Q: The target is a MarR family transcriptional regulator from Eikenella, and the binder is a nanobody.

Target sequence: MPAIRRIYGYTPSAVPAIFCDLLYPRGIRKETFAAVQWLKDIAPSAELRRWYHAAPQERFPEFAARYTEELQSGSAHAALLALKKQLTAAPDTVLLTAVRCPQQSHLSVLAEVLGWEKVDWGEGA

Starting nanobody sequence: QLQLVESGGGLVQAGGSMRLSCAASRNLRYNNMGWHRQAPGKQRELVAKILGTDINYADSVKGRFTISRDNTKNTVYLQMNSLKVEDTAVYYCAAHDIAEDETYWGQGTQVTVSS

Structure prediction before any mutation:
Amino acid sequence: MPAIRRIYGYTPSAVPAIFCDLLYPRGIRKETFAAVQWLKDIAPSAELRRWYHAAPQERFPEFAARYTEELQSGSAHAALLALKKQLTAAPDTVLLTAVRCPQQSHLSVLAEVLGWEKVDWGEGA
Amino acid sequence: QLQLVESGGGLVQAGGSMRLSCAASRNLRYNNMGWHRQAPGKQRELVAKILGTDINYADSVKGRFTISRDNTKNTVYLQMNSLKVEDTAVYYCAAHDIAEDETYWGQGTQVTVSS
């Protein structure tokens, strides 16, 4: 089952981990982050992110549609193809984000784009 | 493995209406989906596609055909009105999986418009 986690409180393991946000996660030391692959280009554009955060309760459906459109071309599409290739080679790879609610984020959209029917969101601890 | 199943085709008189359905084996609300058709001796052509709120139609069907989706049923529809003999074709449902950079096709449903 594919796994998505917040980077905060995440304990590195033998499985690969890929951080999927545009900005460096605050409070994560460089030594700790060195074990994580940063796939910056998979993240929503800065403009889309700012627009969404102005009214997230109202804007998620349009955010999801616009993020999916960003994934159709350019560096975002190249990042999506690379991500899919890595997931095929290492199916236990964990996707990481700094977002407070990954279940309503670009990661929930990305999971559906990847064709994942079920996601291990973790239970928190 | 994504599976697409078309239904609703058949024989209809010119000027009539018909609704095609495409049921997907999983949720495709963030996927580019569409309808194509292939008439005998012709190349397959795009009829309509939908991605989020972005909808496109071939010029030959604008104003007569409407694509829509019901994400609670994983189904895409093609409402065809004012049908013409030239609309006779096998109609195929398609979904583009951008993560695989591949298009998945249904088996097709025959639409025959008689005058």
């Amino acid at each position: 089952m594919p796994a998505i986690r917040r980077i905060y409180g995440y304990t590195p393991s033998a499985v690969p981990a890929i951080f999927c946000d545009l900005l460096y996660p605050r409070g994560i030391r460089k030594e700790t982050f060195a074990a994580v692959q940063w796939l910056k280009d998979i993240a929503p554009s800065a403009e889309l992110r700012r627009w969404y955060h102005a009214a997230p309760q109202e804007r998620f459906p349009e955010f999801a549609a616009r993020y999916t459109e960003e994934l159709q071309s350019g560096s975002a599409h190249a990042a999506l193809l690379a991500l899919k290739k890595q997931l095929t080679a290492a199916p236990d790879t964990v996707l990481l984000t700094a977002v407070r609610c990954p279940q309503q984020s670009h990661l929930s959209v990305l999971a559906e784009v990847l064709g994942w029917e079920k996601v291990d969101w973790g239970e928190g601890a | 493995q994504l599976q697409l199943v078309e239904s609703g085709g058949g024989l209809v008189q010119a000027g009539g209406s018909m609704r095609l359905s495409c049921a997907a084996s999983r949720n495709l609300r963030y996927n580019n989906m569409g309808w194509h058709r292939q008439a005998p001796g012709k190349q397959r052509e795009l009829v309509a596609k939908i991605l989020g709120t972005d909808i496109n139609y071939a010029d030959s069907v604008k104003g007569r055909f409407t694509i829509s989706r019901d994400n609670t049923k994983n189904t895409v529809y093609l409402q065809m009105n004012s049908l013409k003999v030239e609309d006779t074709a096998v109609y195929y449902c398609a979904a583009h999986d951008i993560a695989e950079d591949e298009t998945y096709w249904g088996q097709g449903t025959q639409v025959t418009v008689s005058s």

A: All structures and binding effects here are computed by a model, with none measured in the laboratory.

Q: With residues numbered sequentially along each chain, what happens when the nanobody takes R26→H in CDR1, plus I98→L and A99→T in CDR3?

A: Predicted affinity falls. In the parent sequence, binder I98 rests against target L71, Q72, L80 and V113 and makes a backbone hydrogen bond to H77. Binder A99 sits against target L80 and L114, while R26 only grazes the target. The candidate has no reliable modelled pose. Reshaping two side chains on a largely hydrophobic helical surface may spoil the fit, but no single swap can be blamed.

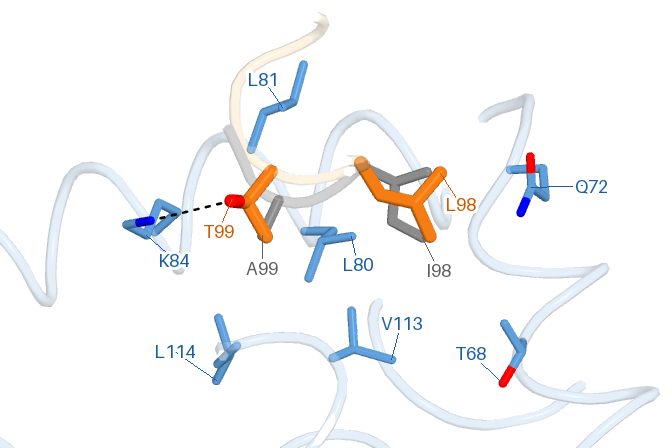
I98→L and A99→T near target L80, V113 and L114, with old side chains in gray, new ones in orange and target residues in blue. Here and below, any dashes link polar atoms that lie close in one sampled model; only those that persist from model to model count as bonds in the text.

Q: What about N31→R in CDR1?

A: This candidate is less likely to bind, by the model. Binder N31 just brushes target E112, so arginine might seem a natural partner for that acid. Yet the model cannot place the candidate with confidence, and the contacts leave the decline unexplained.

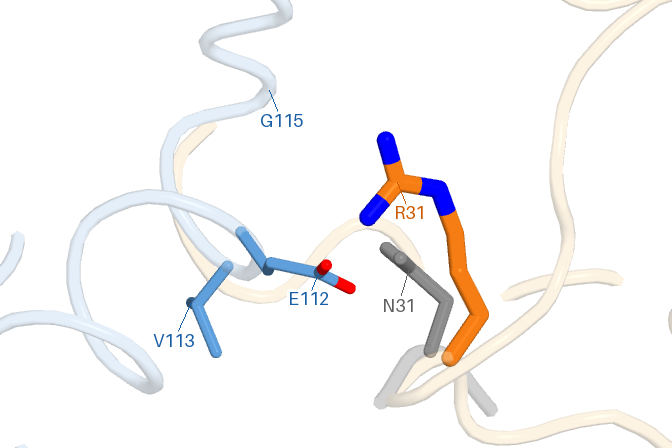
N31→R with target E112, V113 and G115.

Q: How does R26→N fare alongside the CDR3 swaps A99→W and D101→H?

A: The modelled interaction gets much weaker. Binder R26 and D101 are peripheral in the parent sequence, with D101 lightly touching target L81. Tryptophan at 99 puts a double ring where a methyl group meets target L80 and L114. Crowding is plausible, though three swaps and an uncertain pose prevent a firm assignment.

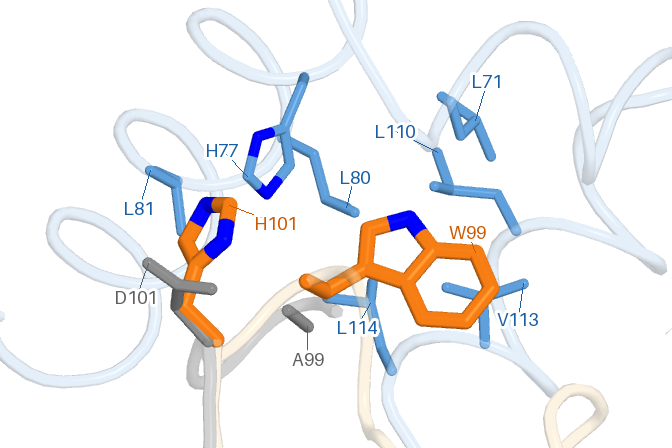
A99→W and D101→H laid onto the parent sequence's pose, near target H77, L80, L81 and L114.

Q: And A99→V by itself?

A: Predicted affinity decreases. Valine is hydrophobic, which should suit target L80 and L114, but it branches right beside the backbone. No dependable pose emerges, so it is only an inference that the space filled by alanine has little room for two more methyl groups.

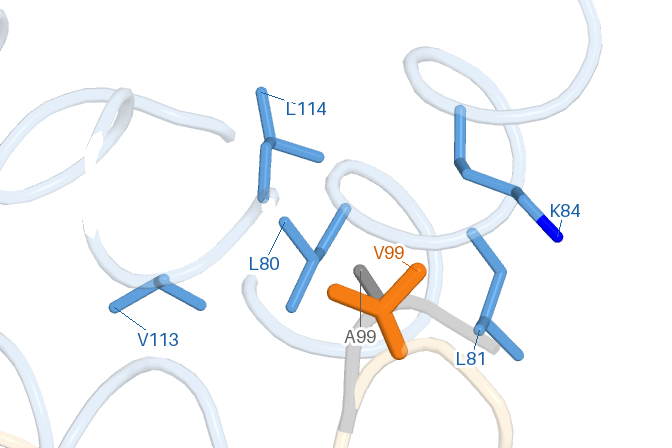
A99→V beside target L80, V113 and L114.

Q: What comes of R26→N and R29→Y in CDR1, with L51→H in CDR2?

A: Predicted affinity falls sharply, so the starting design remains the parent sequence. There, binder R29 forms a salt bridge with target E112, and binder L51 leans on target Q72. Tyrosine cannot supply the positive charge, and histidine is more polar than leucine. Either could matter, but the swaps are not separated and the new pose is unresolved.

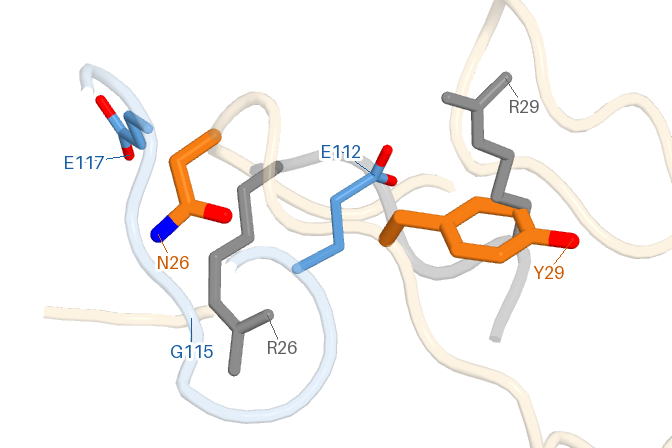
R29→Y and R26→N overlaid on the parent sequence's pose, with target E112, G115 and E117.

Q: What does N32→T in CDR1 do?

A: Predicted affinity rises, and this candidate becomes the parent sequence. Binder N32 has no consistent contact with the target, whereas threonine lightly touches target Q72. So faint a contact hardly explains the gain. Threonine's branched side chain may also help settle the loop.

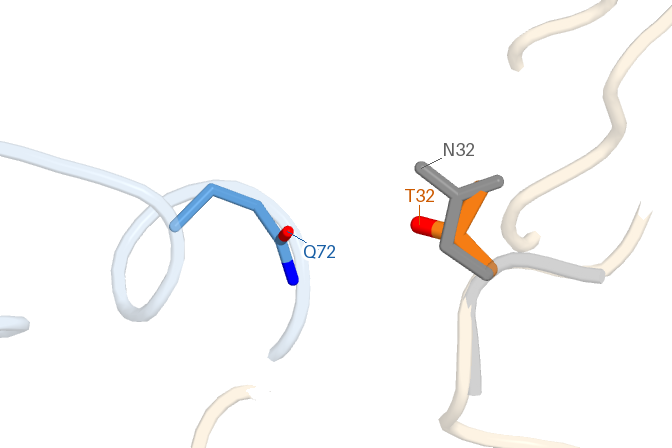
N32→T with target Q72.

Q: With T32 in place, how does A99→Y turn out?

A: By the model, the candidate is far less likely to bind. Alanine's contacts with target L80 and L114 give way to an arrangement the model cannot settle. Since this swap stands alone, it supports the inference that an aromatic ring is too big for the site.

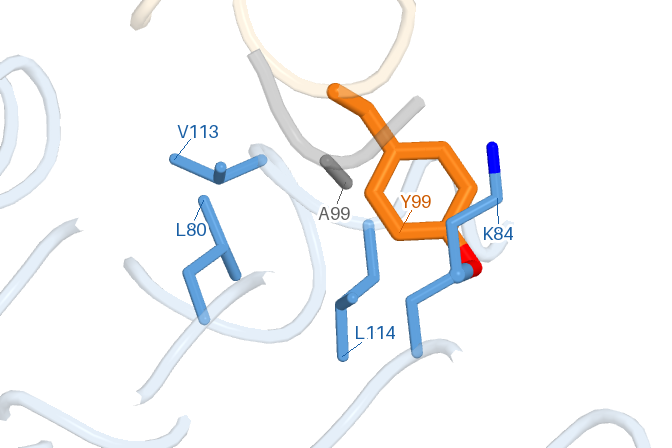
A99→Y near target L80, K84, V113 and L114.

Q: What about N31→D together with G52→V and D54→R in CDR2?

A: The modelled interaction gets weaker, although several local changes look attractive. Binder D54 sits near the like charge of target E69, while R54 forms salt bridges with target E62 and E69. Binder V52 rests on target A65, which glycine only skims, and binder T32 and T53 gain hydrogen bonds to target Q72 and E62, respectively. D31 makes no lasting contact.

However, R54 also lies against the positive target R66. Binder L51 loses target Q72, I98 loses its backbone hydrogen bond to target H77, and A99 trades target L80 for V113. These costs may outweigh the new charge pairs.

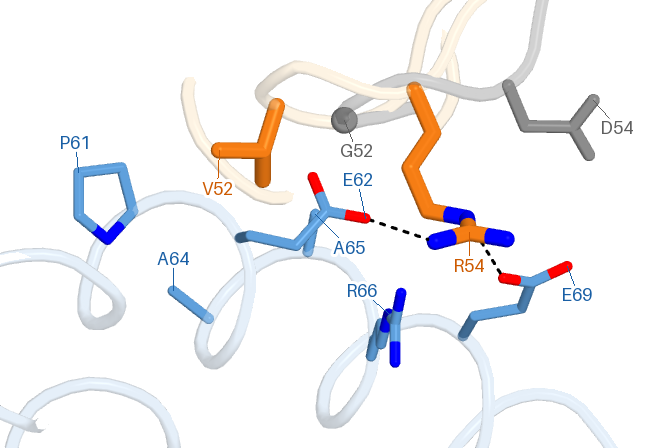
D54→R and G52→V with target E62, A65, R66 and E69.

Q: How does the model treat A99→D?

A: Predicted affinity decreases steeply, and no trustworthy pose remains. Aspartate would bring a larger, charged group to alanine's place against target L80 and L114. Taking a carboxylate out of water to sit beside leucines is costly, which probably adds to any crowding.

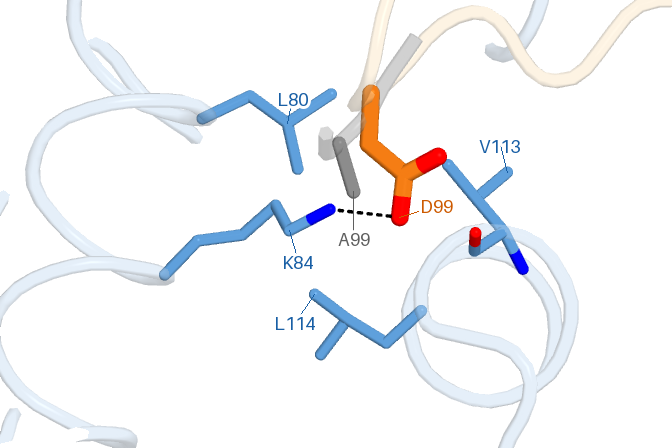
A99→D beside target L80, K84, V113 and L114.

Q: And D97→V in CDR3?

A: Predicted affinity increases, so V97 joins T32 in the parent sequence. Binder D97 grazes target V113, and valine has no persistent target contact, so the effect appears indirect. Binder Y30 and A99 both gain contact with target V113, and binder D101 settles against target H77. Binder D54 also no longer sits near target E69.

In exchange, binder L51 leaves target Q72, and binder E100 loses its salt bridge with target K84. Removing the charge at 97 may let the neighbouring residues seat better on the hydrophobic surface.

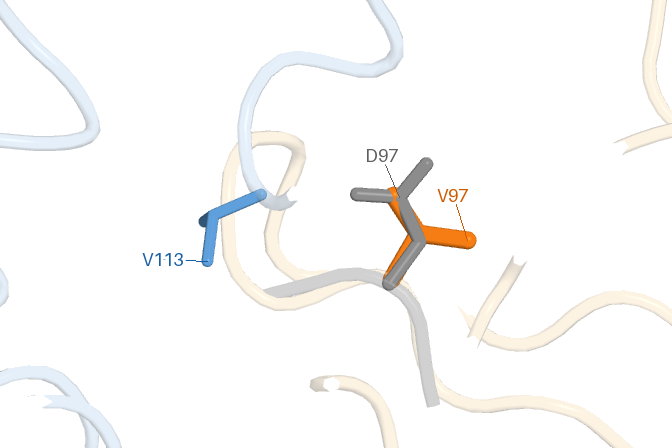
D97→V with target V113.

Q: What is the result of N27→D and Y30→N in CDR1, with D101→G in CDR3?

A: Binding becomes far less likely, by the model. In the parent sequence, binder N27 hydrogen-bonds to target E112, Y30 spreads across target A64, T68, V109, E112 and V113, and D101 lies against target H77 and L81. The candidate cannot be placed reliably. Aspartate at 27 could repel E112, asparagine covers less surface than tyrosine, and glycine has no side chain to offer, but their shares of the loss are unknown.

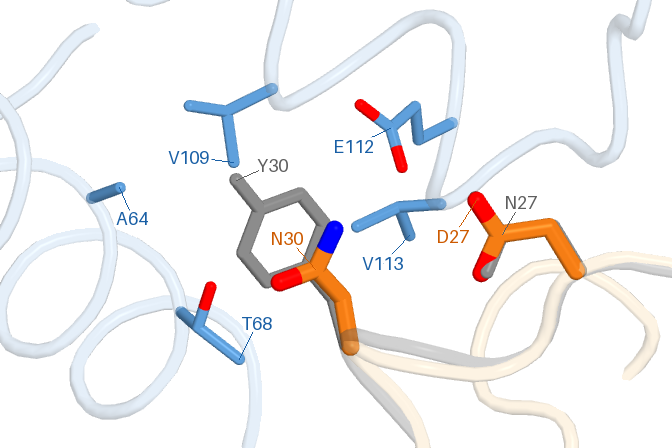
Y30→N and N27→D laid onto the parent sequence's pose, near target A64, T68, V109, E112 and V113.

Q: What about N31→D with the CDR2 swaps G52→V and N56→S?

A: The modelled interaction gets stronger, and all three swaps pass into the parent sequence. Binder positions 31 and 56 have no stable target contact before or after. V52 reaches target A65 and T68, where glycine has no regular contact. Binder L51 regains target Q72, and I98 gains side-by-side contact with target H77 while leaving V113, though D54 is again close to target E69.

Valine's added surface is the most visible explanation, but no candidate isolates it. N31→D and G52→V also appear in the weaker candidate carrying D54→R. That casts suspicion on the arginine, although the two candidates differ at 56 and 97 too.

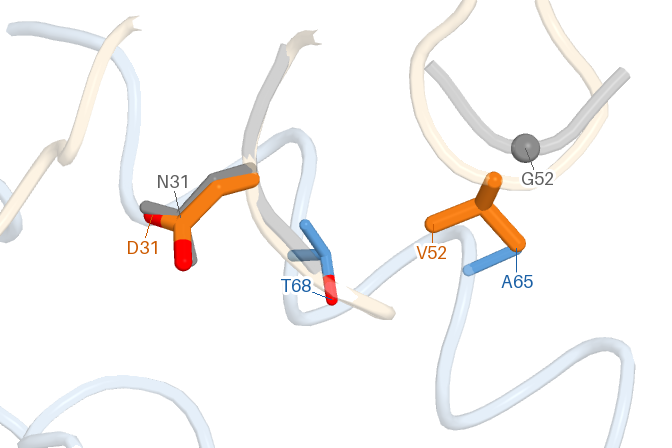
G52→V and N31→D with target A65 and T68.

Q: How does Y30→R compare with that parent sequence?

A: There is a large fall in predicted affinity. Arginine keeps tyrosine's contacts with target A64, T68, E112 and V113 and adds a salt bridge to E112, but it misses V109. Binder N27 also loses its hydrogen bond to E112, and binder L51 comes off target T68. A flexible charged chain seems a poor substitute for the broad ring, especially as E112 already has partners.

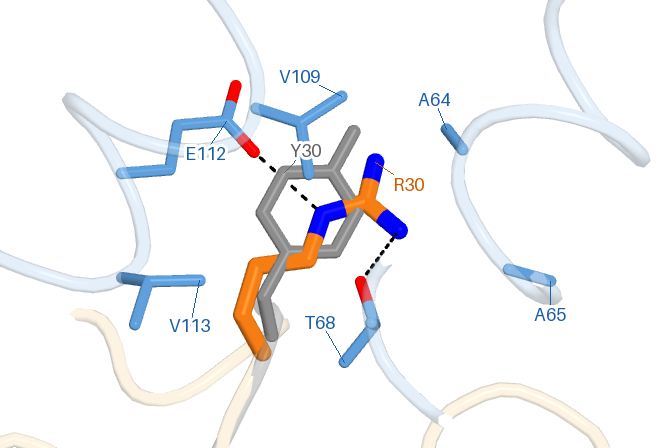
Y30→R among target A64, T68, V109, E112 and V113.

Q: What happens with A99→I?

A: The modelled interaction gets far weaker. Alanine now touches target L80, V113 and L114. Isoleucine keeps both leucines, loses V113 and reaches target K84, with which it also makes a backbone hydrogen bond. Meanwhile, binder I98 loses its backbone hydrogen bond to target H77. The larger side chain probably shifts the loop from its preferred seat.

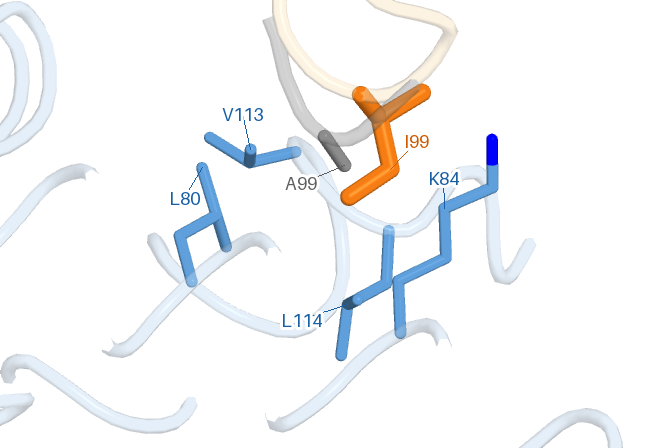
A99→I with target L80, K84, V113 and L114.

Q: And Y30→T?

A: Predicted affinity decreases greatly, and the model finds no convincing pose. Threonine retains a hydroxyl but is probably too short to span the surface from target A64 and T68 to V109 and V113. Together with the arginine result, this points to the size and shape of tyrosine's ring.

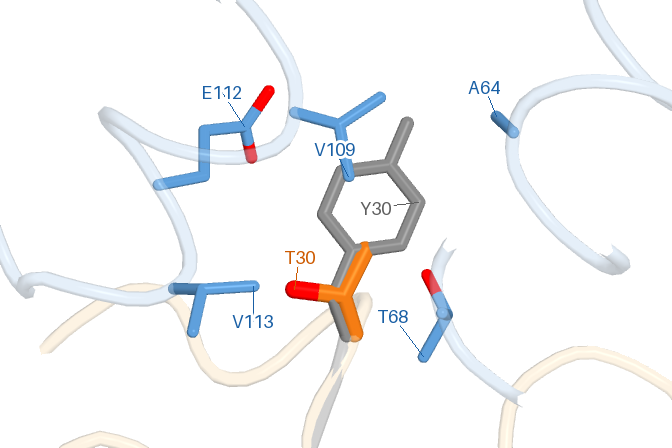
Y30→T overlaid on the parent sequence's pose, with target A64, T68, V109, E112 and V113.

Q: What do N27→H, Y30→Q and A99→V do together?

A: The model makes this candidate much less likely to bind, and its placement is uncertain. The swaps alter the hydrogen-bond partner of target E112, remove the ring lying across the helices, and enlarge the side chain beside target L80 and L114. A99→V alone lowers predicted affinity in the starting design, but its share here cannot be separated.

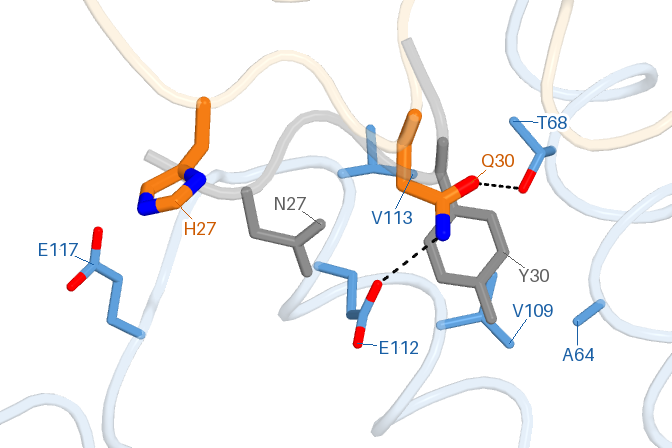
Y30→Q and N27→H near target A64, T68, V109, E112 and V113.

Q: Which candidate ranks highest overall?

A: The one carrying N31→D, N32→T, G52→V, N56→S and D97→V. Its predicted affinity is far higher than the starting design's, and the model is moderately confident of its interface.

Its sequence is: QLQLVESGGGLVQAGGSMRLSCAASRNLRYDTMGWHRQAPGKQRELVAKILVTDISYADSVKGRFTISRDNTKNTVYLQMNSLKVEDTAVYYCAAHVIAEDETYWGQGTQVTVSS

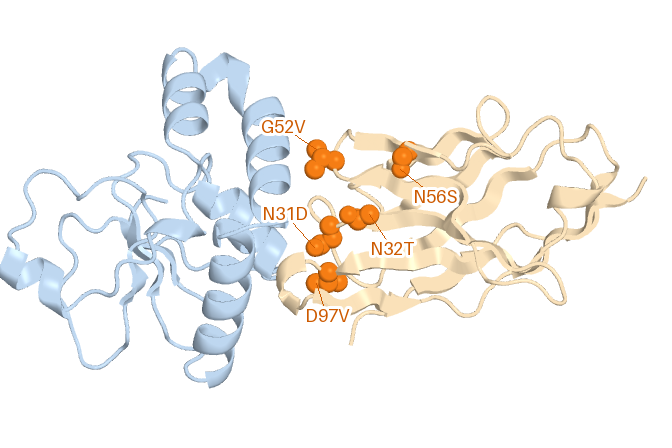
The whole final complex, with the target in pale blue, the binder in pale orange and the side chains that differ from the start as orange spheres.

Q: So what does this target want from a binder?

A: The predictions favor a close fit to its helices, carried mainly by CDR1 and CDR3. In CDR1, that means a broad aromatic side chain, Y30, across target A64, T68, V109 and V113, with binder N27 offering a hydrogen bond and R29 a positive charge to target E112. In CDR3, hydrophobic I98 lies against target Q72, H77 and L80 and keeps its backbone hydrogen bond to H77, while tiny A99 fits against target L80, V113 and L114.

Around these, the favored design has hydrophobic L51 and V52 along target A65, T68 and Q72. The predictions also prefer threonine at binder position 32 and valine at 97, though neither makes much direct contact.

They disfavor larger or charged side chains at 99, shorter or charged replacements for Y30, and arginine at 31. They also argue against adding salt bridges at the expense of existing hydrophobic contacts and hydrogen bonds.